Antibody variants against a bacterial DUF3791 protein

The target is a bacterial DUF3791 domain-containing protein, and the binder is an antibody Fv.

Target sequence: MKYNVRDILEYIIALVNEFAKKFNLTDVQAYRYIRIHKGVTFIEENYGIIHTLDFDEAVNSVAMFCRRVGGAL

Starting Fv: VH: EVQLVQSGAEVKKPGSSVKVSCKASGYTLSGNISSWVRQAPGQGLEWMGEIIPVFGMLYYAQKFQGRVTITADESTSTAYMELSSLRSEDTAVYYCARLFSTASTISLYWGQGTLVTVSS VL: NFMLTQPHSVSESPGKTVTISCTRSSGSIGRHHVQWYQQRPGSAPTTVIYRNNDRQSGVPDRFSGSIDSSSNSASLTISGLKTEDEADYYCQSRDSSINISVFGGGTKLTVL

In silico complex, binder last:
């Protein structure tokens, strides 16, 4: 059974906001950073686990992934 | 339904190491979080650490830092916990607890426990 | 690091309602998910509540969880108590920002 696309989208919006807060970015800056480093695809492909985490842990997971693919944050 | 089966009970001498396995049936490891928890006789539950294999994330309780190693083998759906430099106070039942997620459910299952007895 | 404090024991009569508290010593209880586990004597723990108030499959709806930010605590509420509910109950919470997960000390529920 596949996850609801609207739920994934709403989750990404919330996660980007929390990422922005942690790294002192605007939401737009955080989204672009995450997207450029393939983080949006990472969230979508791993939604089953990442959405079970609290936001502090979820943000850390995305930041770690983005660093692996060349991100500075 | 997922079943978690842990390796059998062990009797160890002080200073040695033990490695406990936790095999999941009916689900792949890539969709889960694996945690290790122990319970000394008559005591409560104590978190040791956890692994999220897909994210390459690994956390250890400070108390066990340097003595515990948690790993996972995705090809066999098995998580492992190794505790070294064993002492008598490490005598406990060791549990794996593993979170699985599907589109319809989130479930956190526990293994049956593995008794590790450390005695001279 | 933080602690989760639970009462050592609680008791109540069959058919009544009991609430087991879980108070976080520092940091916000509301920023991190709280789990609840049941352990009967001689058995492995089983999951009752995941993520504050999500019941695991097979858990009756008379079990519920809640968060109270003003007291910095979580609660497990069991209504319609049955003798089979007699067990130890543990709360647990994670805080990945400081790389820890913590269990409460456990609460022994007696159904008289």
């Amino acid at each position: 059974m596949k996850y609801n696309v609207r739920d994934i989208l709403e989750y990404i919006i919330a996660l980007v906001n929390e990422f922005a807060k942690k790294f002192n970015l605007t939401d737009v800056q955080a989204y672009r950073y995450i997207r450029i480093h393939k983080g949006v695809t990472f969230i979508e492909e791993n939604y089953g686990i990442i959405h079970t985490l609290d936001f502090d842990e979820a943000v850390n997971s995305v930041a770690m992934f983005c660093r692996r693919v060349g991100g500075a944050l | 339904e997922v079943q978690l089966v842990q390796s059998g009970a062990e009797v160890k001498k002080p200073g040695s190491s033990v490695k406990v396995s936790c095999k999941a049936s009916g689900y792949t490891l890539s969709g889960n979080i694996s945690s290790w928890v122990r319970q000394a006789p008559g005591q409560g539950l104590e978190w040791m650490g956890e692994i999220i294999p897909v994210f390459g994330m690994l956390y250890y309780a400070q108390k066990f830092q340097g003595r515990v190693t948690i790993t996972a083998d995705e090809s066999t759906s098995t998580a492992y916990m190794e505790l070294s430099s064993l002492r008598s106070e490490d005598t406990a039942v060791y549990y794996c607890a593993r979170l699985f997620s599907t589109a319809s459910t989130i479930s956190l299952y526990w293994g049956q426990g593995t008794l590790v007895t450390v005695s001279s | 690091n933080f602690m989760l404090t639970q009462p050592h024991s609680v008791s109540e009569s069959p058919g009544k309602t009991v609430t087991i508290s879980c108070t976080r010593s520092s940091g916000s209880i509301g920023r991190h998910h709280v789990q609840w586990y049941q352990q009967r004597p001689g058995s492995a723990p089983t999951t009752v509540i995941y993520r504050n108030n999500d019941r695991q499959s097979g858990v009756p709806d008379r079990f519920s969880g809640s968060i109270d930010s003003s007291s910095n605590s979580a609660s497990l509420t069991i209504s319609g108590l049955k003798t089979e509910d007699e067990a130890d109950y543990y709360c647990q919470s994670r805080d990945s920002s400081i790389n820890i997960s913590v269990f409460g000390g456990g609460t022994k529920l007696t159904v008289l």

The site comprises the target's N-terminal loop and a mostly helical surface from Phe42 to Arg68, which includes nonpolar Ile49, Ile50 and Leu53 and acidic Asp54, Asp56 and Glu57. Heavy and light chain residues carry the prefixes H: and L:, target residues have none, and numbering is sequential along each chain.

All structures and effects on binding here are computed by structure prediction, not measured. Each variant is built on, and compared with, the best design so far, called the incumbent.

H:Ala103Gly removes a CDR-H3 methyl group that rests against Met1, Lys2 and Tyr3. Placed in the incumbent, it leaves predicted binding about where it was. Glycine forms a backbone hydrogen bond to Tyr3 while H:Thr102 loses its own, and the alanine packing appears to be worth little.

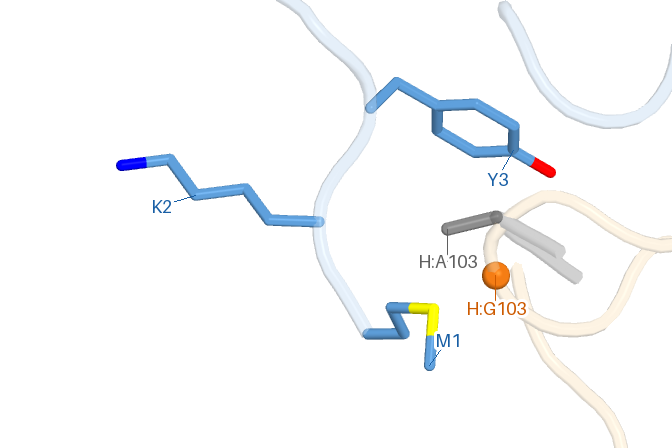
H:Ala103Gly beside Met1, Lys2 and Tyr3, with the old side chain gray, the new residue orange and target residues blue. Only one of the repeated predictions is pictured each time, with dashes for its possible hydrogen bonds; a bond that most other predictions lack is treated as absent in the text.

L:His33Tyr + L:Ser96Arg replaces residues that hydrogen-bond to the backbones of Thr52 and Glu57, respectively. When introduced, the pair improves predicted binding and is carried forward. Tyrosine lies against Leu53 and Asp54, while arginine meets Asn60 and forms a salt bridge with Glu57. Either ring packing or charge pairing could account for the gain.

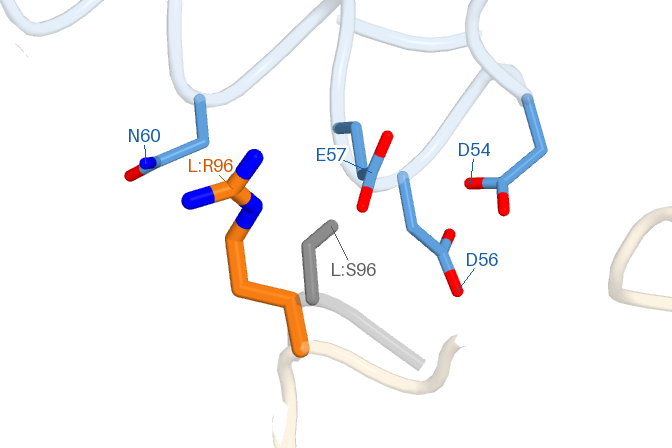
L:Ser96Arg with Asp54, Asp56, Glu57 and Asn60.

H:Ala103Pro changes the CDR-H3 alanine, which now touches Met1 and Tyr3. Engineered into the incumbent, it tightens modelled binding and is kept. Proline touches Lys2 as well, and its ring probably steadies the loop against the target's N-terminus.

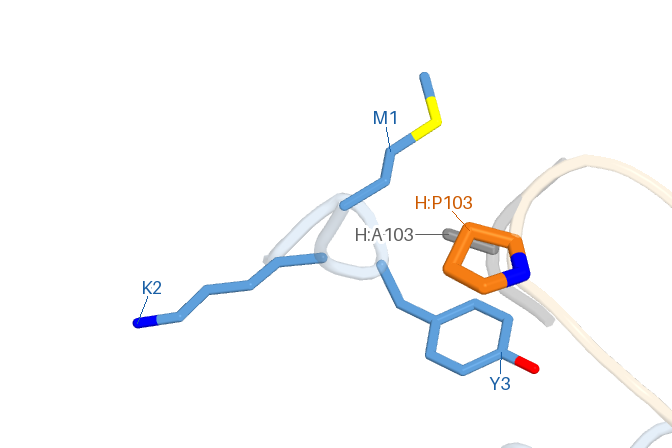
H:Ala103Pro with Met1, Lys2 and Tyr3.

L:Arg94Lys shortens a CDR-L3 residue that forms a salt bridge with Glu57. Of the two designs, the better predicted binder is the variant, which becomes the incumbent. Lysine only grazes Asp54 and Glu57, but L:Arg96 gains a backbone hydrogen bond to Glu57 and L:Ser97 reaches Asn60. The loop may settle better, although acidic L:Asp95 also moves near Glu57.

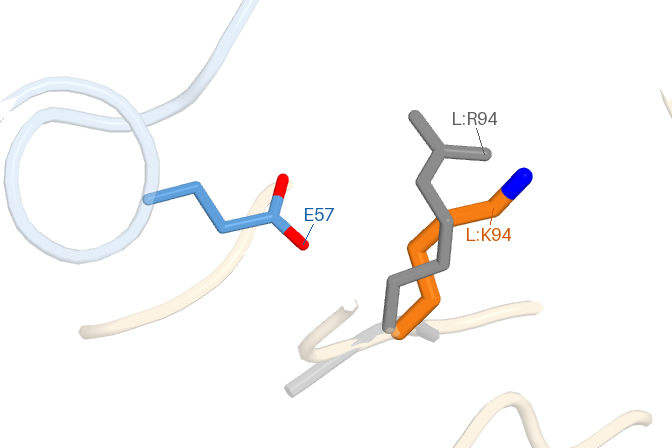
L:Arg94Lys with Glu57.

H:Met57Asp + H:Leu99Asp puts acids in place of a methionine lying on Ser61 and Met64 and a leucine lying on Thr52. The pair shifts predicted binding very unfavorably. No reliable complex emerges, so new contacts cannot be read. Burying carboxylates against an already acidic target is probably costly, though either replacement could dominate.

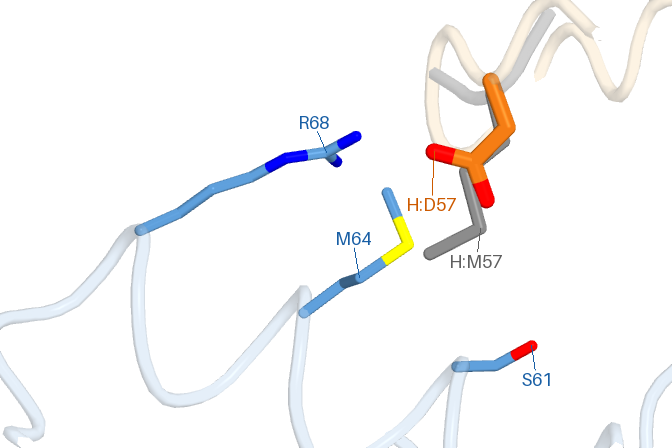
H:Met57Asp laid onto the earlier design's pose, with Ser61, Met64 and Arg68.

H:Leu99Ile + L:Arg96Phe alters the same leucine on Thr52 and the arginine paired with Glu57. Introduced together, they impair computed binding. Isoleucine scarcely reaches Thr52, and phenylalanine touches Glu57 without a salt bridge or backbone hydrogen bond. Both losses may matter, as may the packing lost at L:His32 and L:Arg51.

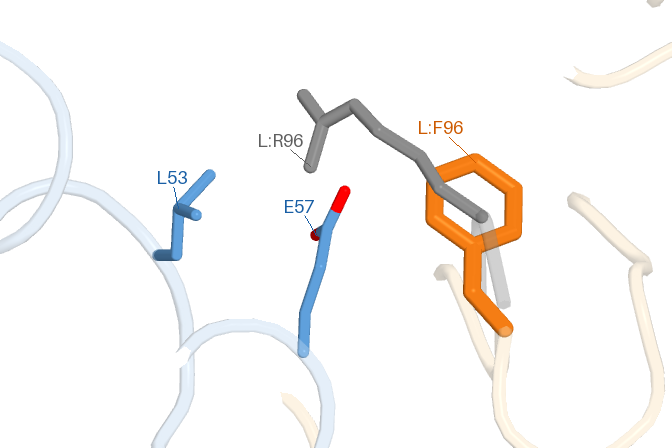
L:Arg96Phe with Leu53 and Glu57.

H:Phe55Val shrinks a CDR-H2 residue that contacts Phe42, Asn46, Ile49, Ile50, Leu53 and Ser61, and whose backbone hydrogen-bonds to Arg68. Built into the incumbent, it loosens predicted binding. Valine retains only Phe42, Ile50 and Ser61, and is probably too short to fill this largely nonpolar patch.

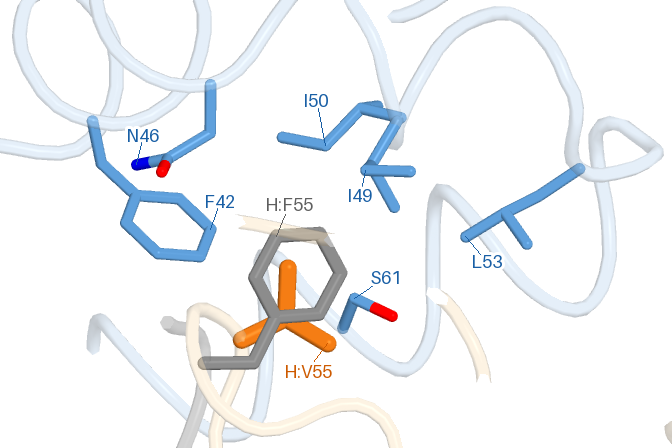
H:Phe55Val with Phe42, Asn46, Ile49, Ile50, Leu53 and Ser61.

H:Phe55Leu + L:Arg96Lys changes that phenylalanine along with the arginine at Glu57. Between incumbent and variant, the prediction favors the variant, and both replacements are kept. Leucine covers Phe42, Asn46, Ile49 and Ile50, while lysine touches Glu57 without a salt bridge. Elsewhere, H:Val54 meets Ile49 and L:Arg31 pairs with Glu18. A reseated interface may outweigh the lost contacts, but neither replacement can be credited alone.

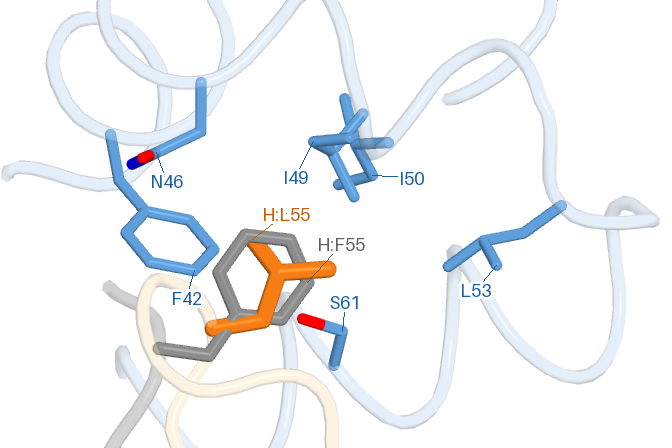
H:Phe55Leu with Phe42, Asn46, Ile49, Ile50, Leu53 and Ser61.

H:Val54Pro + L:Lys96Ser replaces residues touching Ile49 and Glu57, respectively. Placed in the incumbent, the pair leaves expected binding about level and is not kept. Proline only brushes Phe42 and Asn46, whereas serine contacts Asp56 and Glu57 and hydrogen-bonds to Asp54 and, through its backbone, Asn60. The effects may cancel, or both may be small.

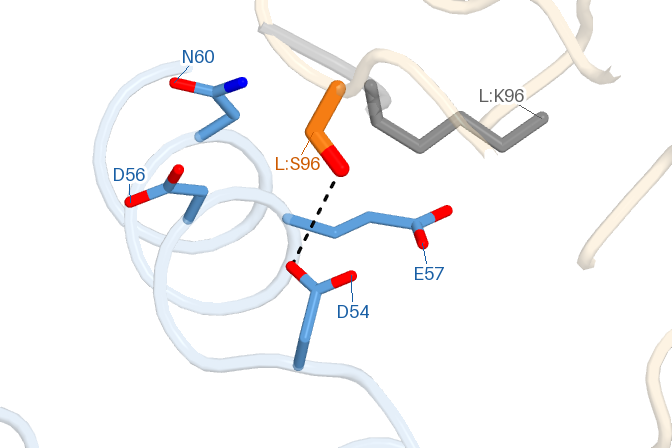
L:Lys96Ser with Asp54, Asp56, Glu57 and Asn60.

H:Leu55Tyr exchanges the leucine on Phe42, Asn46, Ile49 and Ile50 for a phenolic side chain. In this binder, it severely impairs predicted binding. Tyrosine gains a backbone hydrogen bond to Arg68 but leaves both isoleucines, and H:Val54 also loses Ile49. Since phenylalanine fits here in earlier designs, the hydroxyl is a likelier obstacle than the ring.

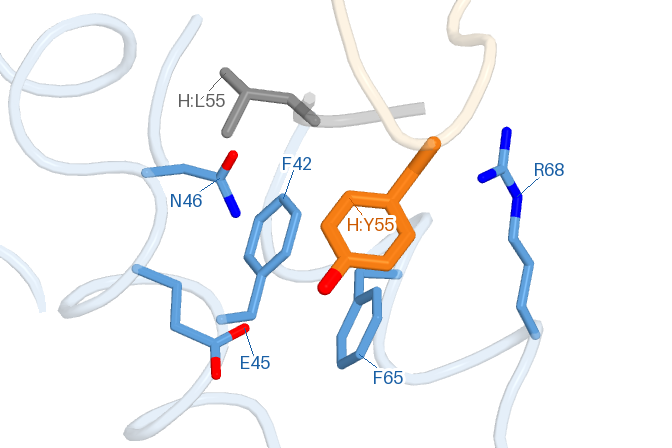
H:Leu55Tyr, with the old binder laid onto the new pose, near Phe42, Glu45, Asn46, Phe65 and Arg68.

H:Ile106Thr makes a CDR-H3 residue resting on Thr52 smaller and more polar. Engineered into the incumbent, it greatly loosens modelled binding. Threonine hardly reaches Thr52, which suggests that nonpolar cover at this spot matters a great deal.

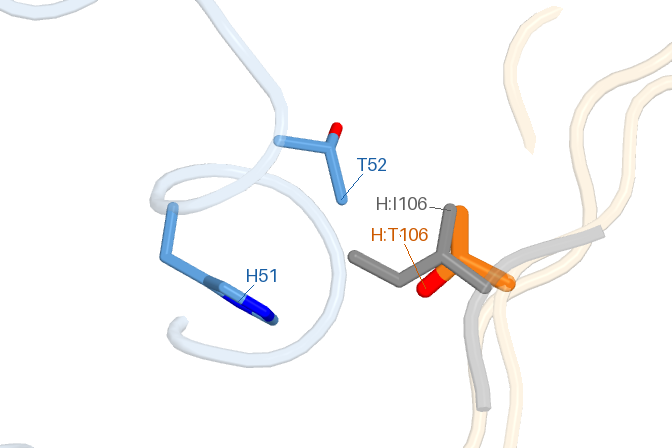
H:Ile106Thr with His51 and Thr52.

L:Tyr33Ile replaces the CDR-L1 ring lying against Leu53 and Asp54. Of the two designs, the incumbent is the better predicted binder. Isoleucine keeps both partners, and polar contacts appear elsewhere while L:His32 loses Asp56. The contacts do not clearly explain the result, though a flat ring may fit better than a branched chain.

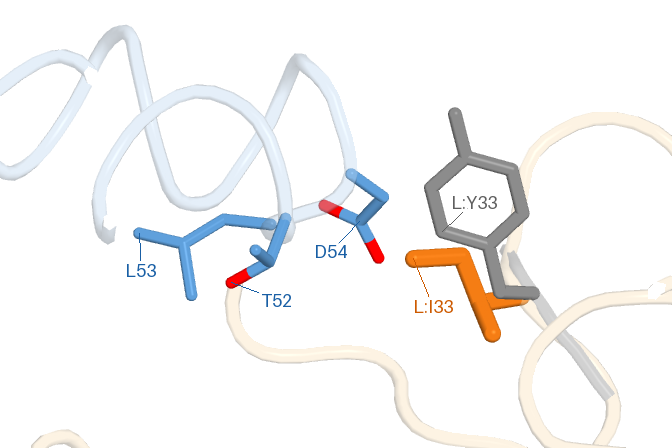
L:Tyr33Ile with Thr52, Leu53 and Asp54.

H:Met57Leu + H:Thr102Ser alters the methionine on Ser61 and Met64 and a threonine that skims Tyr3. The pair shifts computed binding sharply for the worse. The model cannot place this variant with confidence. Branched leucine may fit poorly where flexible methionine lies, but the serine could equally disturb CDR-H3.

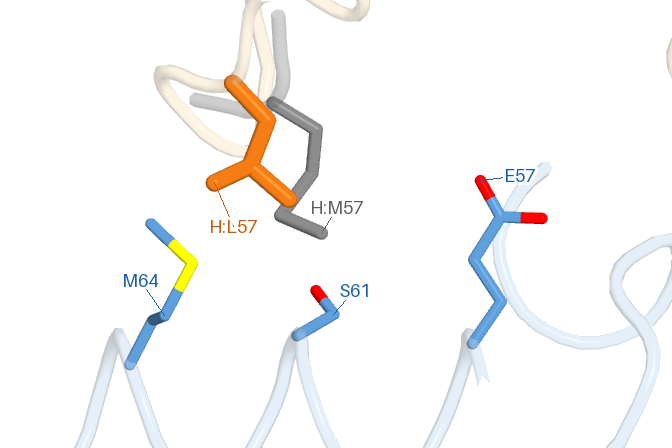
H:Met57Leu laid onto the earlier design's pose, with Glu57, Ser61 and Met64.

H:Thr102Met + L:Arg51Tyr changes that threonine and a CDR-L2 arginine in marginal contact with His51 and Thr52. When introduced, the pair strongly impairs predicted binding. Methionine still only skims Tyr3, tyrosine rests on Thr52 and hydrogen-bonds to its backbone, and H:Pro103 loses Lys2. These contacts do not account for so large a drop.

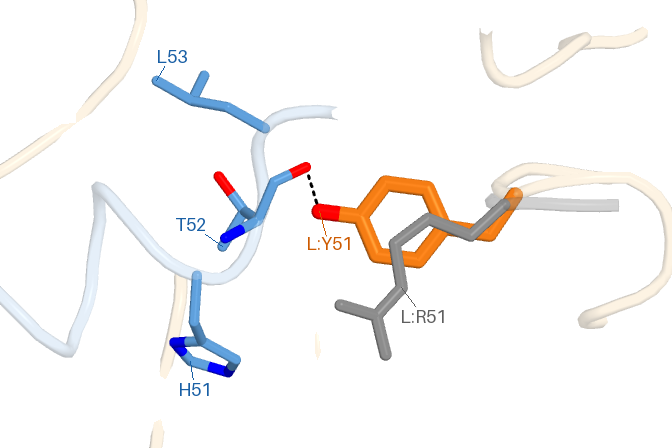
L:Arg51Tyr with His51, Thr52 and Leu53.

L:Tyr33Asp swaps the ring on Leu53 and Asp54 for a short acid. Built into the incumbent, it loosens expected binding drastically. Aspartate loses Leu53 and makes little contact with Asp54. Charge repulsion probably compounds the lost packing, consistent with the milder effect of isoleucine.

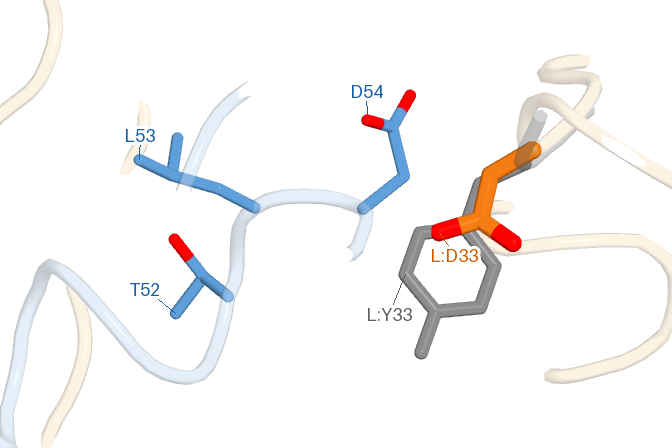
L:Tyr33Asp with Thr52, Leu53 and Asp54.

H:Pro103Gly replaces the proline against Met1, Lys2 and Tyr3. Between the two designs, predicted binding is better for the incumbent. Glycine merely grazes Lys2 and Tyr3. Glycine and alanine perform alike in the earlier comparison, so the advantage probably lies in the proline ring's shape and rigidity.

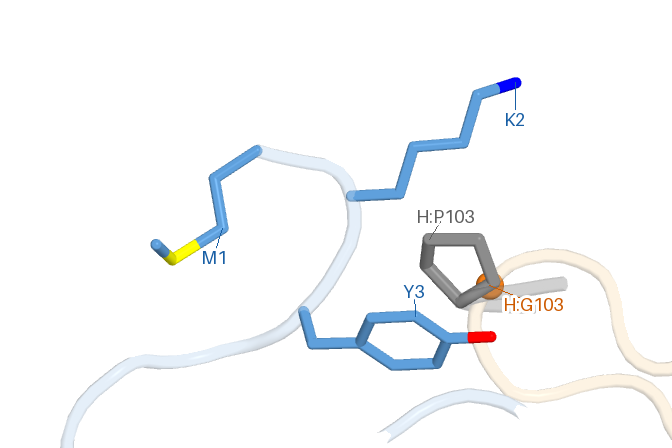
H:Pro103Gly with Met1, Lys2 and Tyr3.

The best design overall carries H:Phe55Leu + H:Ala103Pro + L:His33Tyr + L:Arg94Lys + L:Ser96Lys. Its interface is confidently modelled, and it is predicted to bind far better than the start.

Final Fv: VH: EVQLVQSGAEVKKPGSSVKVSCKASGYTLSGNISSWVRQAPGQGLEWMGEIIPVLGMLYYAQKFQGRVTITADESTSTAYMELSSLRSEDTAVYYCARLFSTPSTISLYWGQGTLVTVSS VL: NFMLTQPHSVSESPGKTVTISCTRSSGSIGRHYVQWYQQRPGSAPTTVIYRNNDRQSGVPDRFSGSIDSSSNSASLTISGLKTEDEADYYCQSKDKSINISVFGGGTKLTVL

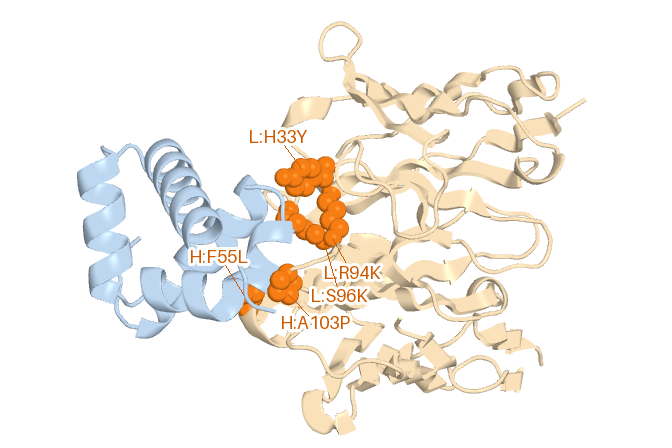
The final complex, with the target pale blue, the binder pale orange and side chains that differ from the start as orange spheres.

Against this target, the predictions favor well-fitted nonpolar side chains on the heavy chain: H:Leu55 on the Phe42, Ile49 and Ile50 patch, H:Pro103 at the N-terminus, and H:Ile106 over Thr52. They also support keeping H:Met57, H:Leu99 and H:Thr102, although that evidence comes only from paired replacements.

On the light chain, they favor aromatic L:Tyr33 against Leu53 and Asp54, and lysine over arginine at L:94. Basic residues face the target's acids, but no single salt bridge is shown to be essential, and L:96 tolerates serine in one pairing. The predictions argue against valine or tyrosine at H:55, glycine in place of H:Pro103, a small polar residue at H:106, and acidic side chains where the binder needs nonpolar packing.